# Fitting a minibinder to ABC-three component system middle component 2

The target surface covered here combines leucine-rich helices, an arginine beside them, and a loop with exposed backbone groups. It belongs to ABC-three component system middle component 2 from Curtobacterium, and the binder is a 91-residue miniprotein.

Target sequence: MRLLGTGLEASLRVMVALDVLQPERHSIDDLMVFDHLCMHSADFDGPESLHPALPLRAADLGARRAQVRTAVELLAHRGLAQLHPAADSIQVMAGLNTRSVVASLRASYLRDYRVRADWVRDGEFISTPERTSATLRDIVSTWSTIEGSIDDSD

Starting binder: MEFNFEFDLDIEHFKKQYKYARKHFSKEPLFKELKKAMKNAIKEIKKAKKEGLSDEEIIEKLFKSGGSPEALIFFILEHDFVDDVMEEEEK

The predicted pose of the binder on its target:
């Protein structure tokens, strides 16, 4: 299906994200939020965004989550991510070889992603489930405001 | 080697993966950046196999210098997935 294999970028981005976040364990929602902020960092007063401004509306969350889950599954199949069951979720962290694989990457897109990933990590946007939920609400709210208004007061 | 991937370097499969990526990922900035490297990786693997290098030796060569680790990682990650999709398209 289209979600399966949709992203050479998504798989490699998530691998870099896990490397930046290790040794932390994170839910799929954490990674979805993290990846969004890396691509659209300027929207949150960070570095210049890698991707054009693009709404992430509530209706889009299912597809986005599925894309990240697929990336995680591909990585885990090859030992580049570890899956740890928790009560009602699967927690994800870098695999044993993820750091050395990421260190070998030379593509400028992925180096630019890494710069944003360092910034997002330092901002602690996904440090607790409550922060992840709040950040996700801000992402959805920011786009609702932009779509409905030109007003600088948002 | 620092990586412990369990896979075979199957050139014909990598050609299928490249064709799939070109058809479906042509607009992705990373694919645009890596397009030539993916083609060159296939050629380098074919040459190295003819020279008698093992798959492990070839992987190390591609990761250490001159190659594109991103292209090899893509071929590894998408290997089993592309088989399923290519079979559907052939029907």
């Amino acid at each position: 299906m289209r979600l399966l294999g949709t992203g050479l970028e998504a798989s490699l981005r998530v691998m870099v994200a896990l490397d930046v976040l290790q040794p932390e364990r994170h839910s799929i929602d954490d990674l979805m939020v993290f990846d969004h902020l890396c691509m659209h960092s300027a929207d949150f007063d960070g570095p210049e965004s890698l991707h054009p401004a693009l709404p992430l509306r509530a209706a889009d969350l299912g597809a986005r989550r599925a894309q990240v889950r697929t990336a995680v599954e591909l990585l885990a199949h090859r030992g580049l991510a570890q899956l740890h069951p928790a009560a009602d979720s699967i927690q994800v962290m870098a695999g044993l070889n993820t750091r050395s694989v990421v260190a070998s990457l030379r593509a400028s897109y992925l180096r630019d992603y890494r710069v944003r990933a360092d910034w997002v990590r330092d901002g602690e946007f996904i440090s607790t489930p409550e922060r992840t939920s709040a950040t996700l609400r801000d992402i959805v709210s920011t786009w609702s405001t932009i779509e409905g208004s030109i007003d600088d007061s948002d | 080697m620092e990586f412990n991937f369990e896979f075979d370097l199957d050139i014909e499969h990598f050609k299928k993966q490249y064709k799939y990526a070109r058809k479906h990922f042509s607009k992705e900035p990373l694919f645009k950046e890596l397009k030539k490297a993916m083609k060159n990786a296939i050629k380098e693997i074919k040459k190295a196999k003819k020279e008698g290098l093992s798959d492990e030796e070839i992987i190390e060569k591609l990761f250490k210098s001159g190659g594109s680790p991103e292209a090899l990682i893509f071929f590894i990650l998408e290997h089993d997935f592309v088989d399923d999709v290519m079979e559907e398209e052939e029907k």

All structures and outcomes are computed, with each effect judged by comparing predicted interfaces, and nothing is measured. Each step mutates the incumbent, the best binder so far. Mutated positions always belong to the binder.

## Step 1

Problem: F63 rests on target S104 and hydrogen-bonds through its backbone to R106. E70 lies along target L105, R106 and A107, bonding to the latter two's backbone. What follows from F63->M and E70->D?

Solution: The pair is favored by the calculation and joins the incumbent. D70 keeps the loop bonds, M63 only grazes target S104, and binder E78 gains a bond to target S11. A shorter acid may seat the loop better, but neither mutation is tested alone.

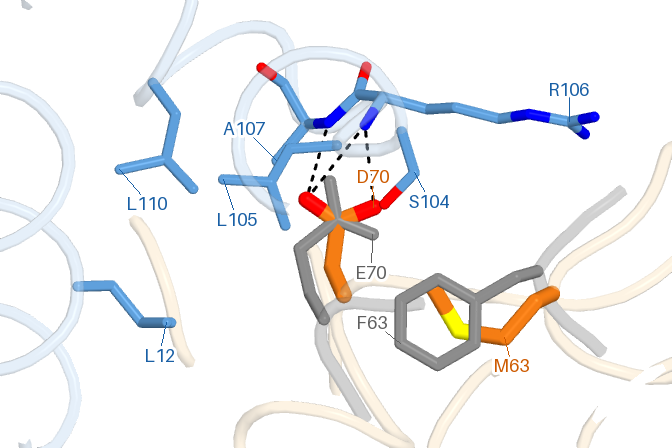
E70->D and F63->M near target S104 to A107, with old side chains gray, new ones orange and target residues blue. The close-ups each come from a single predicted structure, whose polar contacts are dashed; the discussion ignores those that don't recur across predictions.

## Step 2

Problem: P29 leans on target Y109, and L34 brushes A107. How do P29->R and L34->Y fare?

Solution: They are strongly disfavored, and no reliable complex emerges. Losing proline's rigidity at the start of helix 2, or crowding it with tyrosine, could be responsible.

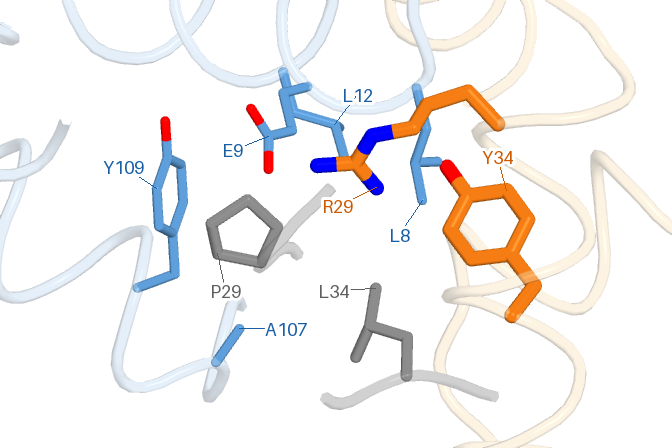
P29->R and L34->Y, overlaid on the incumbent's pose near target E9, A107 and Y109.

## Step 3

Problem: F25 covers target T6, G7 and L8, while N4 skims N97 and S65 skims R106. What do N4->D, F25->Y and S65->T do?

Solution: The calculation strongly disfavors the trio and cannot place the binder with confidence. These modest chemical changes leave no contacts that explain why.

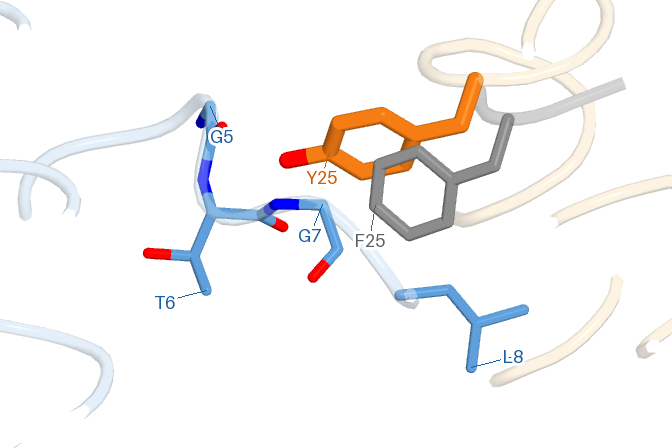
F25->Y, overlaid on the incumbent's pose beside target G5 to L8.

## Step 4

Problem: F25 lies over target T6 to L8, and V85 meets L4. E33 sits against target A107 and S108, hydrogen-bonding to S108 and the S108 and Y109 backbone. What comes of F25->M, E33->W and V85->F?

Solution: This set is heavily disfavored, with no dependable pose. Tryptophan cannot accept hydrogen bonds as glutamate does, a plausible cost, though the other mutations may contribute.

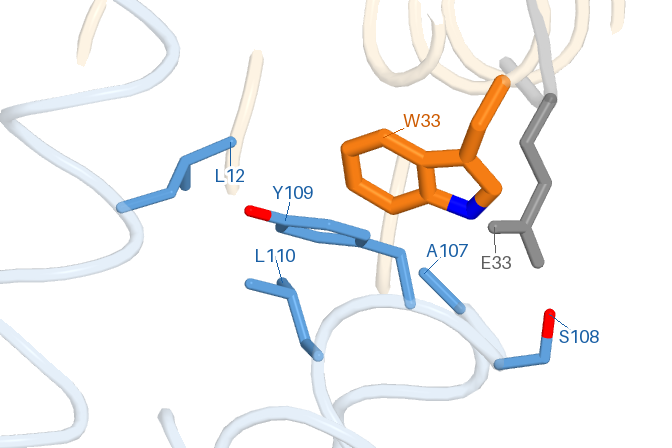
E33->W beside target A107, S108 and Y109.

## Step 5

Problem: M63 grazes target S104, G66 grazes R106, and D70 bonds to the R106 and A107 backbone. How are M63->T, G66->Q and D70->V received?

Solution: They are disfavored by a wide margin, and the docking is uncertain. Valine offers the target's loop no polar partner, and replacing glycine may strain the binder's turn.

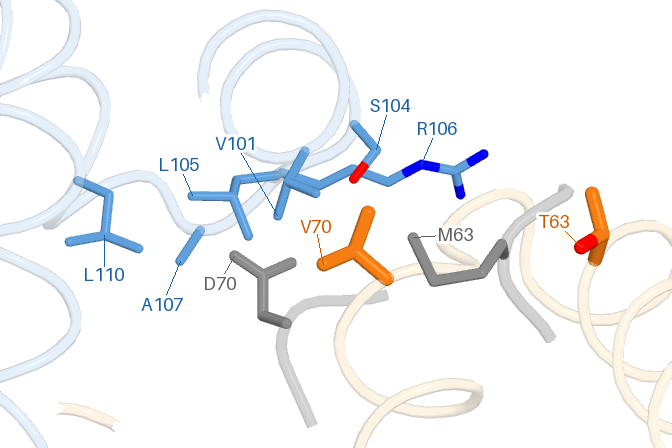
D70->V and M63->T, overlaid on the incumbent's pose near target V101 and S104 to A107.

## Step 6

Problem: F5 touches target L80, D70 holds the R106 and A107 backbone, and E78 bonds to S11. What results from F5->L, D70->E and E78->F?

Solution: The calculation disfavors them. E70 keeps the loop bonds and reaches target L12, and F78 trades the S11 bond for contact with L8 and L74. However, L5 merely brushes target R78, which binder F7 releases. The added hydrophobic contact apparently fails to offset the losses.

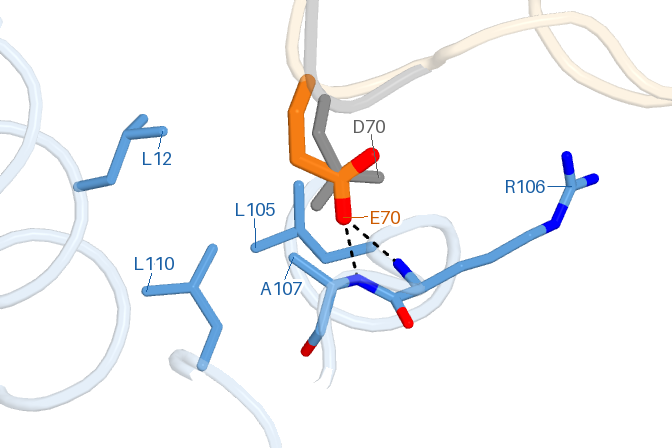
D70->E among target L12, L105, R106 and A107.

## Step 7

Problem: D70 bonds to the target's loop backbone, and I73 rests on target V101. What happens with D70->Y and I73->Y?

Solution: The pair is sharply disfavored and yields no trustworthy arrangement. The rings probably crowd this face of helix 4, besides removing the loop's acidic partner.

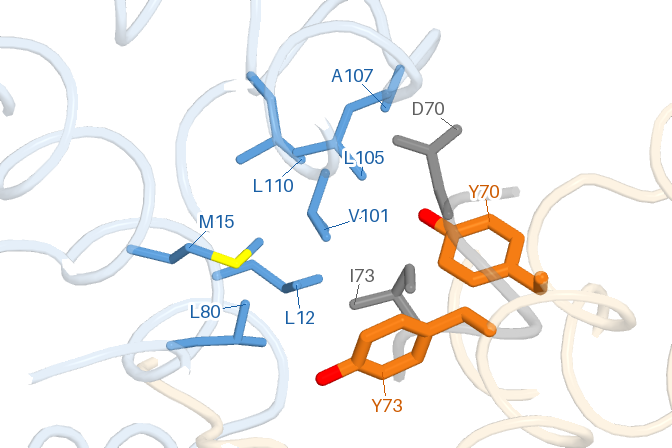
D70->Y and I73->Y, overlaid on the incumbent's pose near target L12, V101, L105 and A107.

## Step 8

Problem: Y20 skims target L4, F74 sits against L8, and D84 has no lasting partner. What is the effect of Y20->W, F74->W and D84->E?

Solution: Strongly disfavored, the variant has no settled position on the target. Tryptophan may be too large beside target L8 or within the binder's own fold.

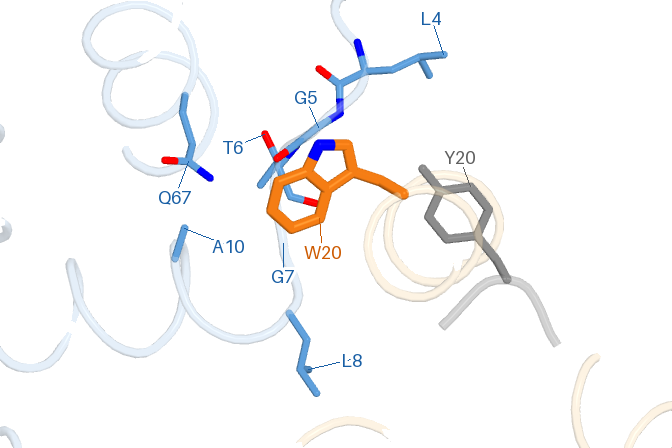
Y20->W, overlaid on the incumbent's pose near target L4 to L8.

## Step 9

Problem: F3 contacts target V101. L30 nestles among target L8, E9, L12, Y109 and L110, with its backbone bonded to E9. Where do F3->W and L30->S lead?

Solution: The calculation heavily disfavors them and finds no convincing complex. Serine would leave a largely hydrophobic pocket underfilled, although the bulkier W3 could also matter.

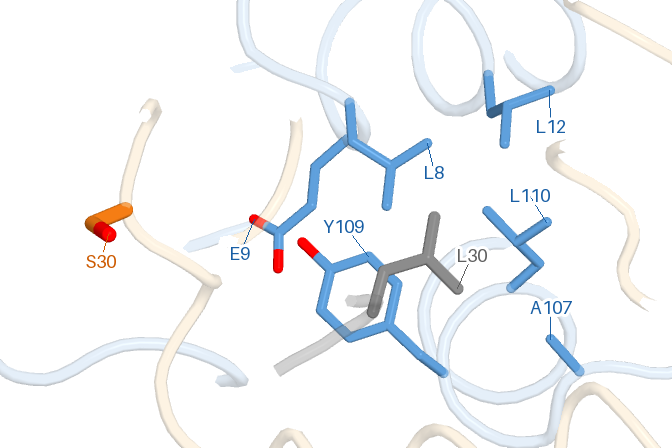
L30->S, overlaid on the incumbent's pose among target L8, L12, Y109 and L110.

## Step 10

Problem: L30 fills the pocket by target L12 and Y109, D70 bonds to the R106 and A107 backbone, and I73 meets V101. What about L30->M, D70->A and I73->H?

Solution: These are also strongly disfavored, leaving the pose unresolved. Alanine cannot make aspartate's bonds, and histidine brings polarity to a greasy patch. Methionine's own effect cannot be separated.

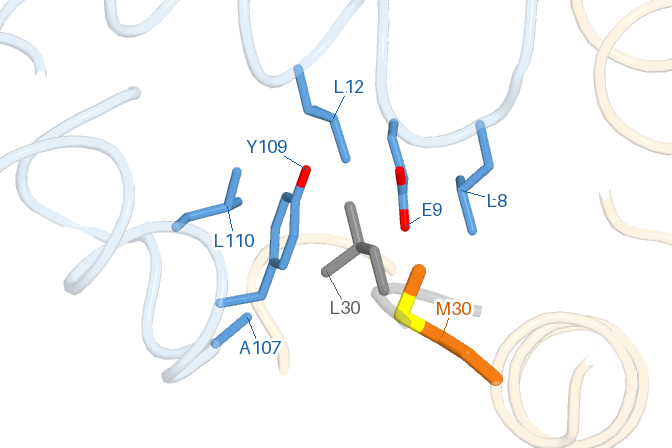
L30->M, overlaid on the incumbent's pose among target L8, L12, Y109 and L110.

## Step 11

Problem: E28 bonds to the backbone of target L8 and E9, close to E9's negative charge. L34 brushes target A107, and P69 contacts S104 and R106. How do E28->S, L34->I and P69->A fare?

Solution: The trio is favored by the calculation and is carried forward. S28 hydrogen-bonds to target E9, I34 still brushes A107, and A69 retains S104. Binder F5 and M63 gain backbone bonds to target R78 and S104, respectively, while binder L30 and F31 leave L8. Relief of charge repulsion is a likely contributor, though it is not isolated.

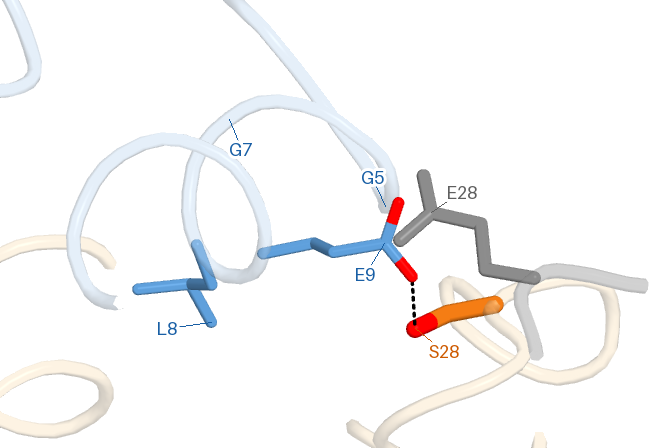
E28->S beside target L8 and E9.

## Step 12

Problem: E78 now lies against target L8, and F81 spans L4, L8 and L74. What do E78->L and F81->K bring?

Solution: The calculation strongly disfavors the pair. L78 keeps target L8, but K81 touches only L4, and binder L30 loses its bond to target E9. A charged, flexible chain is probably a poor substitute for a ring among leucines.

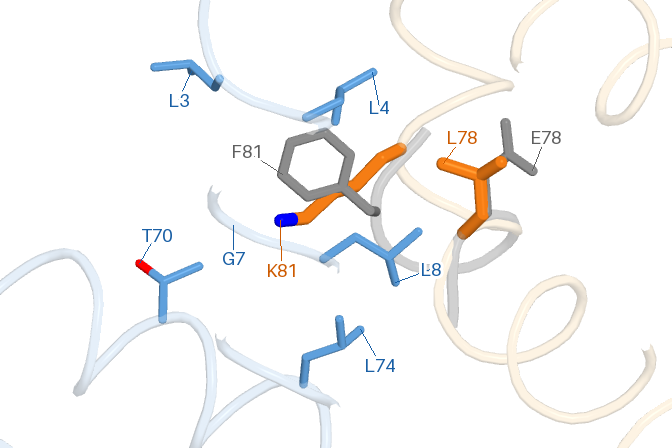
F81->K and E78->L near target L4, L8 and L74.

## Step 13

Problem: F25 covers target L4, G5 and L8, I73 contacts L12 and V101, and E78 meets L8. What follows from F25->Y, I73->M and E78->L?

Solution: They are disfavored. Y25 adds bonds to the target's L4 and G5 backbone, M73 exchanges L12 for L105, and L78 stays on L8. As in step 12, which shares E78->L, binder P29 and L30 pull away from target Y109 and E9, perhaps outweighing the new bonds.

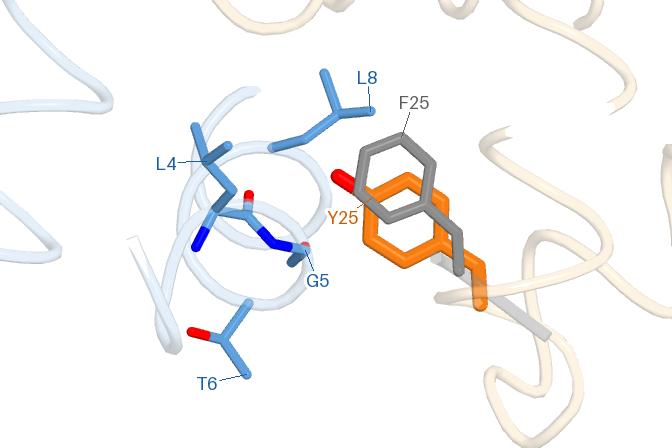
F25->Y beside target L4, G5 and L8.

## Step 14

Problem: Q17 and V82 make no persistent target contact, while F81 bridges target L4, L8 and L74. What comes of Q17->A, F81->K and V82->A?

Solution: The set is disfavored by a large margin. The alanines stay clear of the target, K81 again retains only L4, and binder F5 and F7 lose their holds on target R78. Similar outcomes with different companions implicate F81->K.

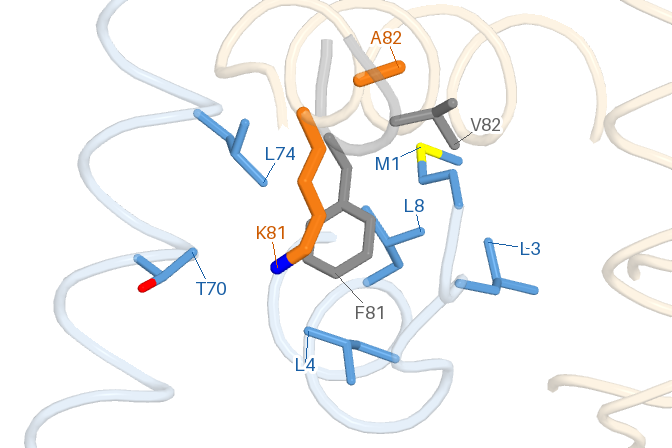
F81->K and V82->A near target L4, L8 and L74.

## Step 15

Problem: S28 bonds to target E9, E33 bonds to S108 and the Y109 backbone, and E89 forms a salt bridge with R2. How are S28->A, E33->T and E89->Q judged?

Solution: The calculation disfavors them. A28 only grazes target E9, T33 touches Y109 without the old bonds, and Q89 loses R2. Each gives up a polar interaction, so the cost may be shared.

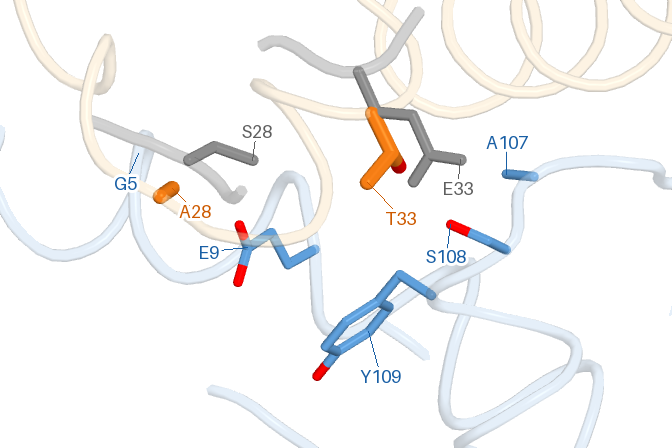
E33->T and S28->A near target E9, S108 and Y109.

## Step 16

Problem: E6 skims target R78, F25 covers L4, G5 and L8, and S54 has no regular partner. What results from E6->G, F25->Y and S54->T?

Solution: The calculation is essentially indifferent, so the incumbent stays. G6 makes a backbone bond to target R78, Y25 covers G5 and L8, and T54 stays out of contact. Tyrosine thus appears tolerable here, suggesting that its companions mattered in steps 3 and 13.

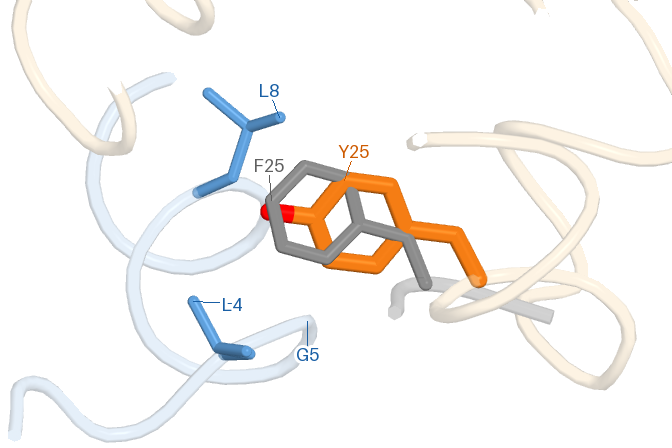
F25->Y beside target L4, G5 and L8.

## What the target wants

The best design comes from step 11 and carries E28->S, L34->I, F63->M, P69->A and E70->D. It is strongly favored over the start, with a confidently predicted interface.

Final binder: MEFNFEFDLDIEHFKKQYKYARKHFSKSPLFKEIKKAMKNAIKEIKKAKKEGLSDEEIIEKLMKSGGSADALIFFILEHDFVDDVMEEEEK

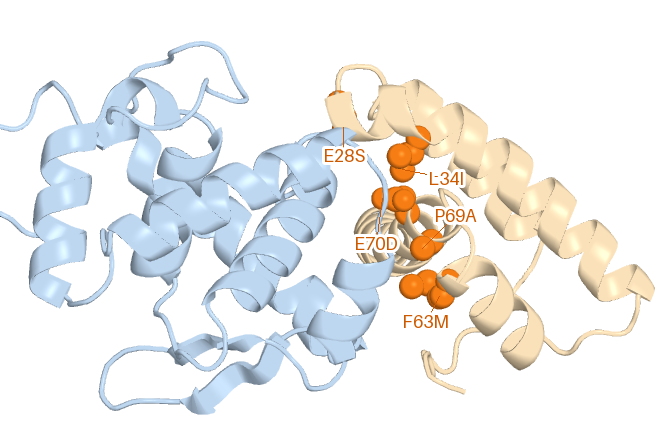
The final complex, with the target pale blue, the binder pale orange and side chains changed from the start as orange spheres.

The predictions favor hydrophobic cover for the target's helices: binder L30 by target L12, Y109 and L110, binder I73 by L12 and V101, and binder F25, F74 and especially F81 around L8. Binder F3, F5 and F7 extend that cover to target V101 and R78.

Around this patch, they favor acids at binder 33 and 70 to engage the target's R106 to Y109 backbone, and a small, neutral hydrogen-bonding residue at 28 facing target E9. Binder D80 and E89 add salt bridges to target R78 and R2.

Since mutations always come in groups, the cautions are inferences: avoid lysine at binder 81, a small polar residue at 30, loss of the acids at 33 and 70, and bulkier rings at 73 and 74.